Mutating an antibody Fv against a cyanobacterial peptidase C-terminal domain protein

The target was the peptidase C-terminal archaeal/bacterial domain-containing protein from Cyanophyceae.

Target sequence: MRPQSLFRTSAALLVGATLLCSSSAIATPDQARAYLENAAYDELPDYVFSGRPLTGSIAGGQYTHRTVRLRAGVEYIFMAACDDYCTDVDLYLYDRYGQTLLDSDSDTDDYPIISFTPSNTGNYRLSIQMYTCSNSTCGYAIGTLTR

Starting Fv, numbered sequentially along each chain: VH: EVQLQESGPSLVKPSQTLSLTCSVTGDSVSSRLKSWIRKFPGNKLEYMGYINILGSTSYHPSLKSRISITRDTSKNQYYLQLNSVTTEDTATYYCASGGMRVWGAGTTVTVSS VL: DIVLTQSPATLSVTPGDSVSLSCRASQSVNNRLHWYQQKSHESPRLLIKYANQRNSGIPSRFSGSGSGTDFTLSINSVETEDFGMYFCQQGLGGTVTFGGGTKLEIK

Modelled complex:
Amino acid sequence: MRPQSLFRTSAALLVGATLLCSSSAIATPDQARAYLENAAYDELPDYVFSGRPLTGSIAGGQYTHRTVRLRAGVEYIFMAACDDYCTDVDLYLYDRYGQTLLDSDSDTDDYPIISFTPSNTGNYRLSIQMYTCSNSTCGYAIGTLTR
Amino acid sequence: EVQLQESGPSLVKPSQTLSLTCSVTGDSVSSRLKSWIRKFPGNKLEYMGYINILGSTSYHPSLKSRISITRDTSKNQYYLQLNSVTTEDTATYYCASGGMRVWGAGTTVTVSS
Amino acid sequence: DIVLTQSPATLSVTPGDSVSLSCRASQSVNNRLHWYQQKSHESPRLLIKYANQRNSGIPSRFSGSGSGTDFTLSINSVETEDFGMYFCQQGLGGTVTFGGGTKLEIK
Repeated sequence: MRPQSLFRTSAALLVGATLLCSSSAIATPDQARAYLENAAYDELPDYVFSGRPLTGSIAGGQYTHRTVRLRAGVEYIFMAACDDYCTDVDLYLYDRYGQTLLDSDSDTDDYPIISFTPSNTGNYRLSIQMYTCSNSTCGYAIGTLTR
Repeated sequence: EVQLQESGPSLVKPSQTLSLTCSVTGDSVSSRLKSWIRKFPGNKLEYMGYINILGSTSYHPSLKSRISITRDTSKNQYYLQLNSVTTEDTATYYCASGGMRVWGAGTTVTVSS
Repeated sequence: DIVLTQSPATLSVTPGDSVSLSCRASQSVNNRLHWYQQKSHESPRLLIKYANQRNSGIPSRFSGSGSGTDFTLSINSVETEDFGMYFCQQGLGGTVTFGGGTKLEIK
């Protein structure tokens, strides 16, 4: 039985309740980070994360935005992942005003990756769309990698 | 499901160049990191190198002067070239994808006069 | 280079036995150690990644443990299909190395 709460009173039991929460990994922003780190380890071994990957949760169909400061002439890789309840997350890079799309990755069967070498030092806007999410929210992770 | 298959000569003479092809089906050749590995007689495995999703390569230091890994996205293939082979290059050669999560069937290459 | 030493070189067992295979690294590899199986006339198959995570489709009788320098692959109740070579592997982004292998054979 899988009610929403397994930790009601012992008389309830919940439990009936349930069950369900174990110390096993569950769908979370931390799961998304683990998927991102494994994907980068496997696919981009020459690159290292520039800072800690950013994580969060958003509802299906929603966007989240980040301002990133990039140096001219440096090759940056942006990579994203999501949790088990998410079937697709998309990545977009814009100019600092969010007006000009510079690159995007919206493929449905891979974690998105953008490679970008800016012409100008300055702020840019990185956007993630939680395209499909089977829960009320899904976890995501975003990494910036350099070499 | 991703599948990889090696092809090329089974016999190469010393001092020649060994050229192998890995054909990829079920995914793009550039969607995941691609590797070459070889197994010597006696079951010793050696990682030869990779080409990553951005086209950058990395090679085993002992091979760096004579190895080249390239790819052709229009044919969905990637390649191993090993120059100036000796009998010590006799091995079974494997291609692999995604941190060696999926391996090809392997092709045995003998270097002999 | 990081040397991976596998022991024993050969392990002779009867189906149903439980076994442990050792892989020791010459310096810490944290949890970035992986285990492969290679049966006769087949290519290697990834069993365990990151020391203790079973790869998709791998039977639960396979498990991995360890961190740093000492790692173990355990097989509970060996089946006839499990005989073959087992290799550990470390490294990505640098020099990748494999252990010398353990041959699991029928007694």

The structures were computed, and every effect on binding is a prediction drawn from how the modelled interface was rated, with nothing measured.

Mutant 1. VH Tyr50 to Gln together with VH Ser56 to Asp ranked lower than the starting design. In CDR-H2, Tyr50 had rested against target Pro45 and Asp46 and hydrogen bonded to the latter, whereas Gln only grazed the proline. Asp56 turned a hydrogen bond with target Arg147 into a salt bridge and added a hydrogen bond to target Tyr47. Losing the ring probably outweighed those gains.

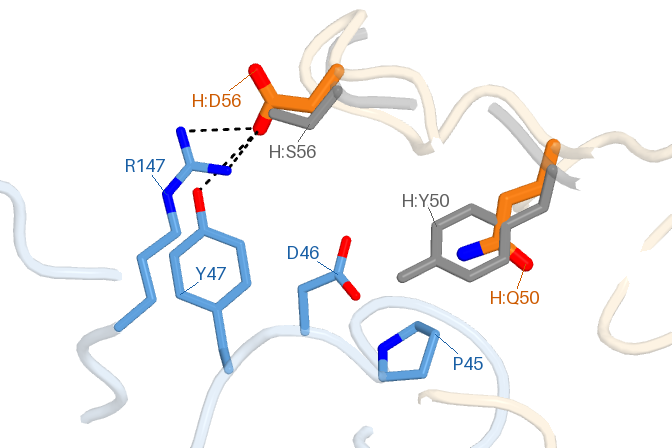
VH Ser56 to Asp and VH Tyr50 to Gln, with old side chains gray, new ones orange, and target Pro45, Asp46, Tyr47 and Arg147 blue. Throughout, dashed lines are the polar contacts of just the one model drawn; only those that persist from model to model count as bonds in the text.

Mutant 2. With VH Leu33 to Phe and VL Tyr50 to Phe, predicted affinity decreased sharply. Leu33, in CDR-H1, had lain against target Glu43 and Pro45, with a backbone hydrogen bond to the glutamate. VL Tyr50, in CDR-L2, had contacted target Asn38 and hydrogen bonded to target Asp42. The mutant could not be placed reliably, so crowding at VH 33 and the missing hydroxyl at VL 50 are only plausible causes.

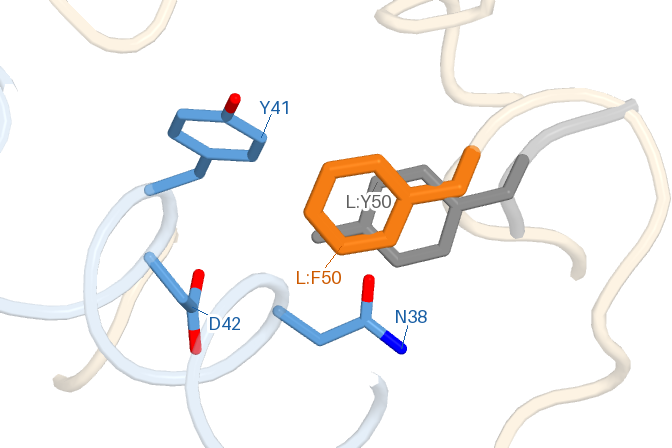
VL Tyr50 to Phe beside target Asn38, Tyr41 and Asp42.

Mutant 3. VH Ser56 to Asn, on its own, ranked level with the starting design and was not kept. The longer amide retained the hydrogen bond to target Arg147 and also reached target Tyr47, but the extra bond brought no clear benefit.

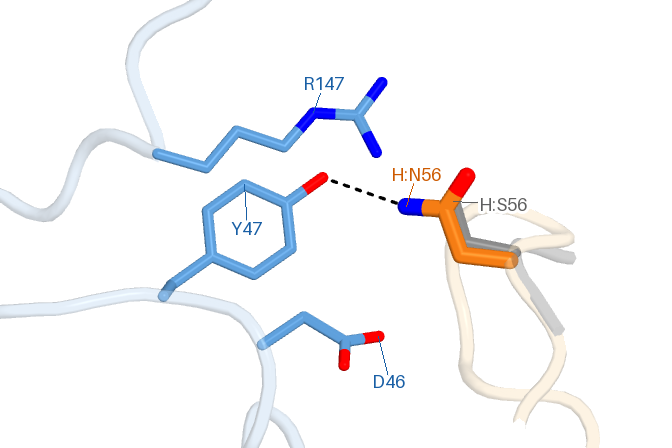
VH Ser56 to Asn with target Asp46, Tyr47 and Arg147.

Mutant 4. Pairing VH Ser56 to Asn with VL Gly91 to Asn increased predicted affinity, and this mutant became the current lead. Asn56 again bonded to target Tyr47 and Arg147. In CDR-L3, Gly91 had only brushed target Tyr41, while Asn91 hydrogen bonded to target Asp42. The Fv also shifted, and VL Arg32 gained a hydrogen bond to target Asn38. Since Asn56 alone had been neutral, the gain likely depended on Asn91, by itself or in combination.

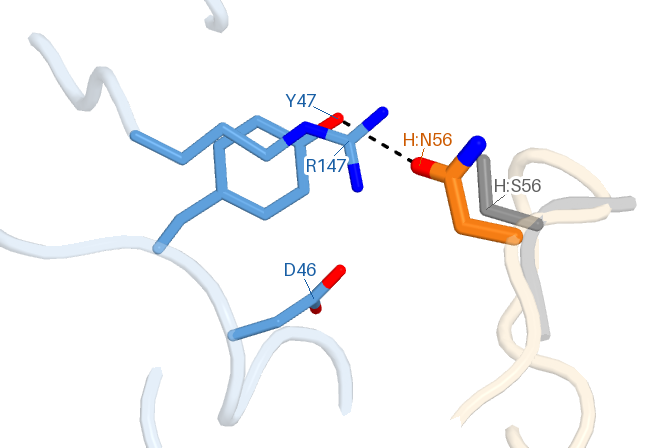
VH Ser56 to Asn near target Asp46, Tyr47 and Arg147, with the old binder overlaid on the new pose.

Mutant 5. VH Arg101 to Val was favored by the calculation and joined the current lead. This CDR-H3 arginine had formed a salt bridge with target Asp42, and valine made no lasting contact with the target, so the contacts do not explain the gain. Perhaps a long side chain was awkward beside an aspartate already engaged by VL Tyr50 and Asn91.

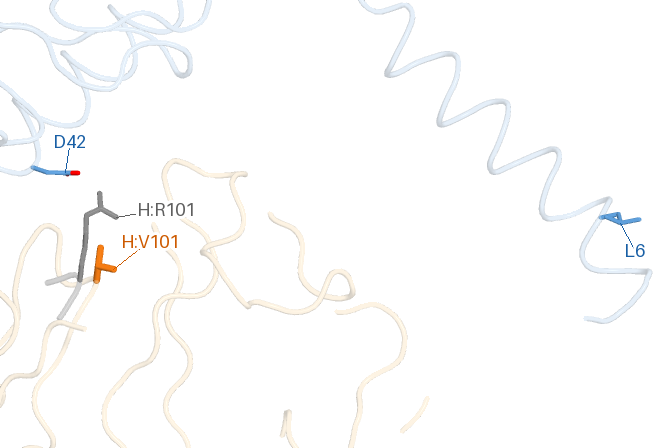
VH Arg101 to Val, shown with target Leu6 and Asp42.

Mutant 6. VH Asn52 to Phe plus VH Leu54 to Phe ranked far below the current lead. Asn52 had sat at the edge of target Glu43, Leu44, Asp46 and Tyr47, and Leu54 had nestled against target Leu44, Tyr47 and Ile77. No trustworthy pose emerged for the mutant. The added rings may have overfilled the space around CDR-H2, though this result could not show which was responsible.

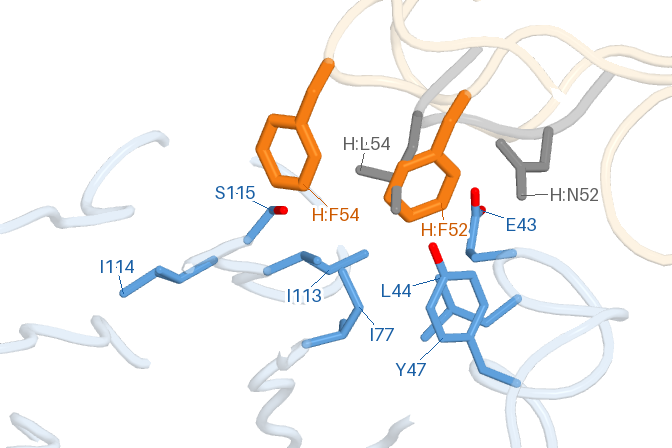
VH Leu54 to Phe and VH Asn52 to Phe among target residues including Glu43, Leu44, Tyr47, Ile77 and Ile113.

Mutant 7. The combination of VH Tyr50 to Ser and VH Gly99 to Leu was disfavored. Serine gave up the tyrosine's hydrogen bonds to the backbone and side chain of target Asp46 and scarcely reached target Pro45. Leu99, in CDR-H3, pressed against target Asp42, which glycine had only skimmed. As in mutant 1, a contact gained elsewhere apparently failed to make up for the tyrosine, although the leucine may have carried its own cost.

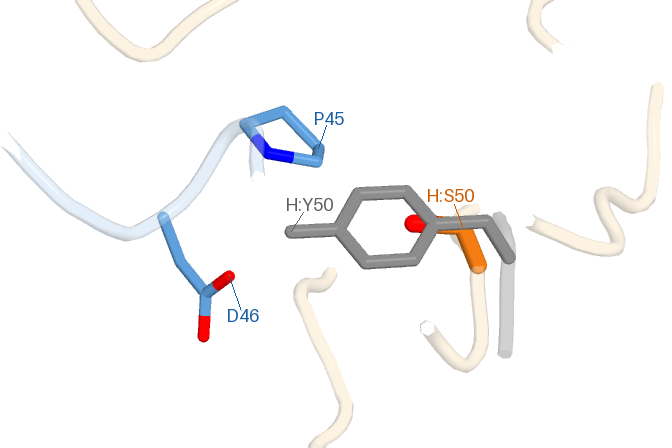
VH Tyr50 to Ser next to target Pro45 and Asp46.

Mutant 8. VL Arg32 to Thr and VL Tyr50 to Trp brought a large decrease in predicted affinity. In CDR-L1, Thr32 lost the arginine's hold on target Asn38 and Tyr41. Trp50 abandoned target Asn38 and Asp42 to lie against target Glu37, Tyr41 and Phe49, bonding to the glutamate's backbone. The Fv moved, bringing VL His34 and Tyr36 to target Tyr41 and the VH Gly99 backbone to target Asp42. Meanwhile VH Leu54 left target Leu44 and Ile77, and VH Asn56 lost its bond to target Tyr47. The new contacts seem to have come at the expense of CDR-H2.

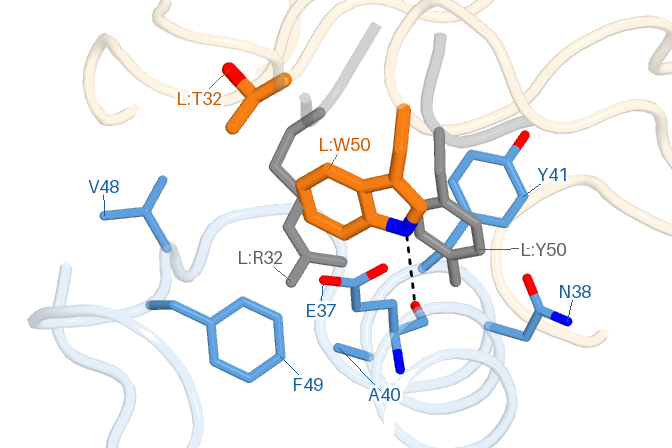
VL Tyr50 to Trp and VL Arg32 to Thr near target Glu37, Asn38, Tyr41, Val48 and Phe49, with the old binder overlaid on the new pose.

Mutant 9. VH Leu54 to Phe with VL Asn91 to Asp ranked higher, and both mutations entered the current lead. Phe54 kept the leucine's contacts with target Leu44, Tyr47 and Ile77 and extended to target Ser115. Asp91 replaced a hydrogen bond to target Asp42 with a nearby negative charge, which would normally be unfavorable. Fuller coverage of the hydrophobic patch is therefore the likelier source of the gain, though it was not isolated. The result also pointed to Phe52, alone or beside Phe54, as the trouble in mutant 6.

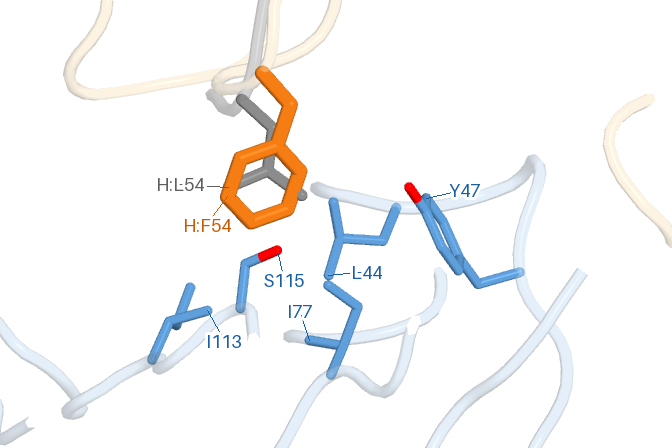
VH Leu54 to Phe with target Leu44, Tyr47, Ile77, Ile113 and Ser115.

Mutant 10. After VL Asn30 to Glu and VL Gln53 to Ile, predicted affinity decreased. Neither position, in CDR-L1 and CDR-L2 respectively, held a consistent target contact before or after. On the other chain, however, VH Tyr50 lost its hydrogen bonds to target Asp46. The effect appears to have been indirect, and the contacts do not reveal its route.

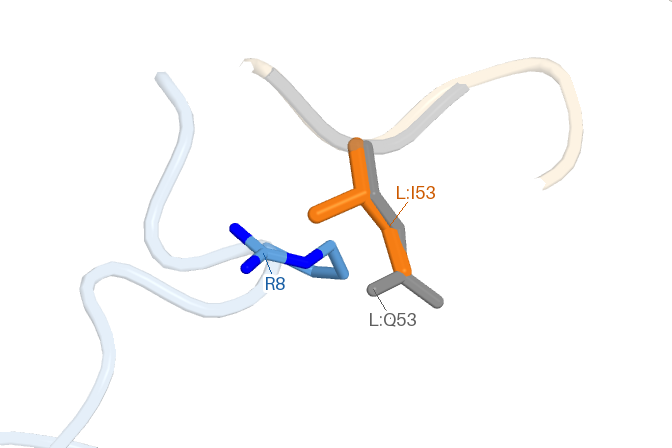
VL Gln53 to Ile and target Arg8, with the old binder superposed on the new pose.

Mutant 11. VH Arg32 to Lys and VL Val96 to Met left the ranking essentially unchanged. In CDR-H1, lysine still leaned on target Glu43 but lost the salt bridge to it. In CDR-L3, methionine reached target Pro45, where valine had made no stable contact. Either the effects cancelled or both were small, and neither mutation was kept.

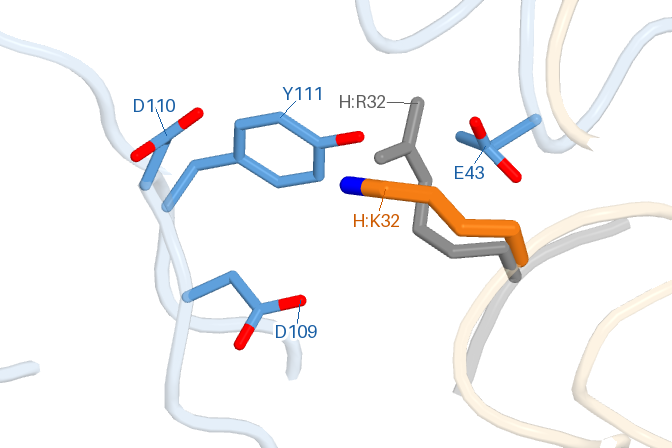
VH Arg32 to Lys with target Glu43, Asp109, Asp110 and Tyr111.

Mutant 12. VH Leu33 to Tyr combined with VH Gly99 to Val was strongly disfavored by the calculation. In the current lead, Leu33 fitted against target Glu43 and Pro45, while Gly99 had no persistent contact. The mutant had no dependable pose, just as when mutant 2 put a ring at VH 33. That suggests limited room there, although each ring came with a second mutation.

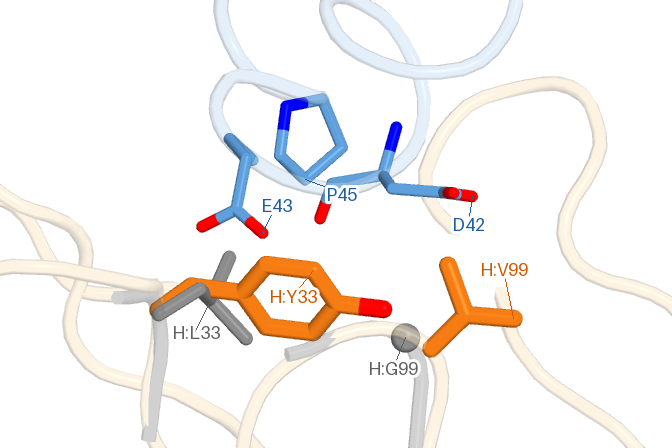
VH Leu33 to Tyr and VH Gly99 to Val near target Asp42, Glu43 and Pro45, with the mutant overlaid on the earlier design's pose.

Mutant 13. A mutant carrying VH Asn52 to Asp and VL Val96 to Met ranked lower. Asn52 hydrogen bonded to target Asp46 in the current lead, whereas Asp52 lost that bond and only grazed target Glu43, Leu44 and Tyr47. Met96 again met target Pro45. A carboxylate lacks the amide's hydrogen bond donor and was probably repelled by this acidic stretch.

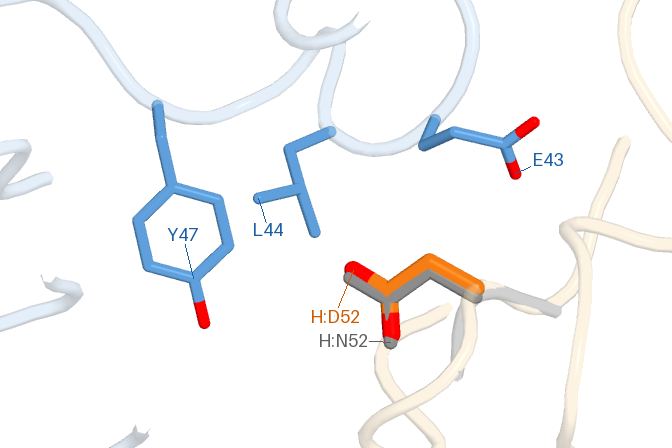
VH Asn52 to Asp beside target Glu43, Leu44 and Tyr47, with the old binder overlaid on the new pose.

Mutant 14. VL Asp91 to Asn and VL Gly94 to Thr made no appreciable difference to predicted affinity, so the current lead stood. Asn91 removed the like-charge pairing and restored the hydrogen bond to target Asp42, but VL Arg32 lost its salt bridge to that residue. Thr94 settled against target Pro45 and Asp46, where glycine had hardly met the proline. The gains and the loss may have balanced.

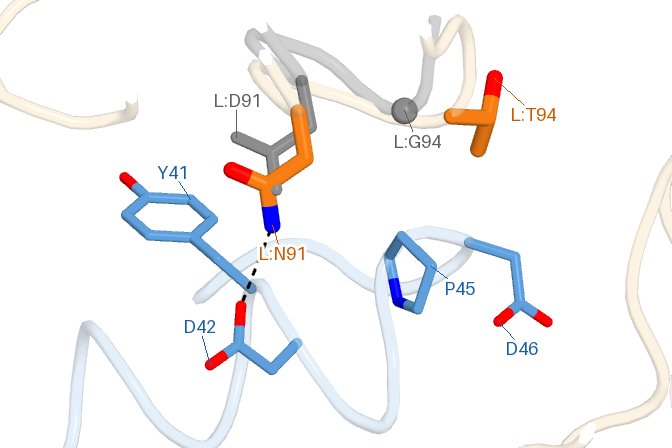
VL Asp91 to Asn and VL Gly94 to Thr with target Tyr41, Asp42, Pro45 and Asp46.

Mutant 15. Tested alone, VL Val96 to Met was neither favored nor disfavored, and was left out. Methionine contacted target Pro45 as before, and VH Asn56 came to rest against target Arg147. This neutral result suggested that VH Asp52 had caused the decrease in mutant 13, and that VH Lys32 had cost little in mutant 11.

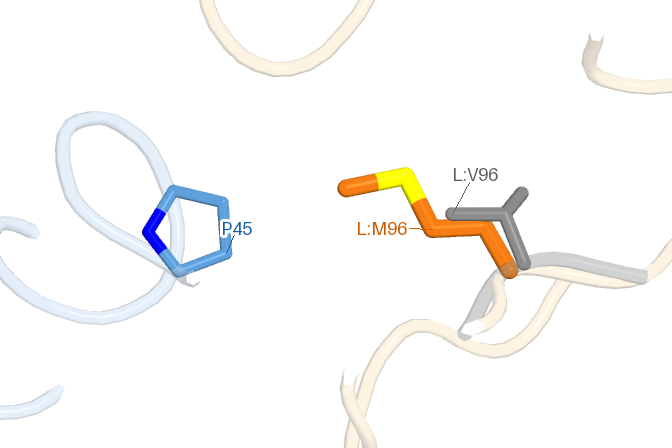
VL Val96 to Met beside target Pro45.

Mutant 16. VL Asn52 to Thr ranked about the same as the current lead and was not adopted. Neither side chain at this CDR-L2 position engaged the target consistently, which fits a mild polar swap outside the interface.

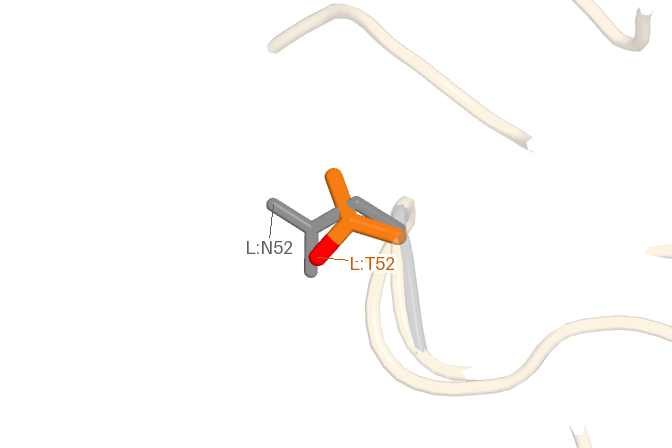
VL Asn52 to Thr, with the old binder overlaid on the new pose and no target residue near enough to draw.

The best design overall was mutant 9, which ranked far above the start and had a confidently predicted interface. It carried VH Leu54 to Phe, VH Ser56 to Asn, VH Arg101 to Val and VL Gly91 to Asp, the last by way of Asn.

Final sequence: VH: EVQLQESGPSLVKPSQTLSLTCSVTGDSVSSRLKSWIRKFPGNKLEYMGYINIFGNTSYHPSLKSRISITRDTSKNQYYLQLNSVTTEDTATYYCASGGMVVWGAGTTVTVSS VL: DIVLTQSPATLSVTPGDSVSLSCRASQSVNNRLHWYQQKSHESPRLLIKYANQRNSGIPSRFSGSGSGTDFTLSINSVETEDFGMYFCQQDLGGTVTFGGGTKLEIK

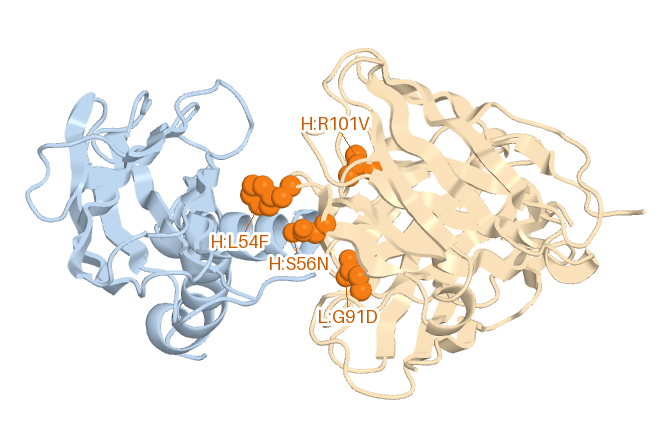
The whole final complex, with the target pale blue, the binder pale orange and the side chains that differ from the start as orange spheres.

Taken together, the predictions favored a binder that gripped the acidic stretch from target Asn38 to Tyr47 and covered the hydrophobic patch beside it. CDR-H2 carried much of that interface. The favored arrangement had VH Tyr50 across target Pro45 and bonded to Asp46, with a neutral hydrogen bond donor at VH 52. Hydrophobic VH Ile53 and Phe54 covered target Leu44, Tyr47, Ile77 and Ile113, and a small polar residue at VH 56 met target Arg147.

Elsewhere, the calculation favored keeping leucine at VH 33, and VL Arg32 and Tyr50 around target Asn38, Tyr41 and Asp42. It accepted Arg or Lys at VH 32 and, in the combinations tried, Asn or Asp at VL 91. At VH 101 it preferred Val to Arg despite the lost salt bridge, while extra contact with target Pro45 from VL 96 earned nothing.

The changes to avoid, mostly inferred from paired mutations, were aromatic rings at VH 33 or 52, a negative charge at VH 52, smaller replacements for VH Tyr50, and replacing VL Arg32 and Tyr50 together. Both mutants that enlarged VH Gly99 also ranked lower, so the predictions give reason to keep that glycine.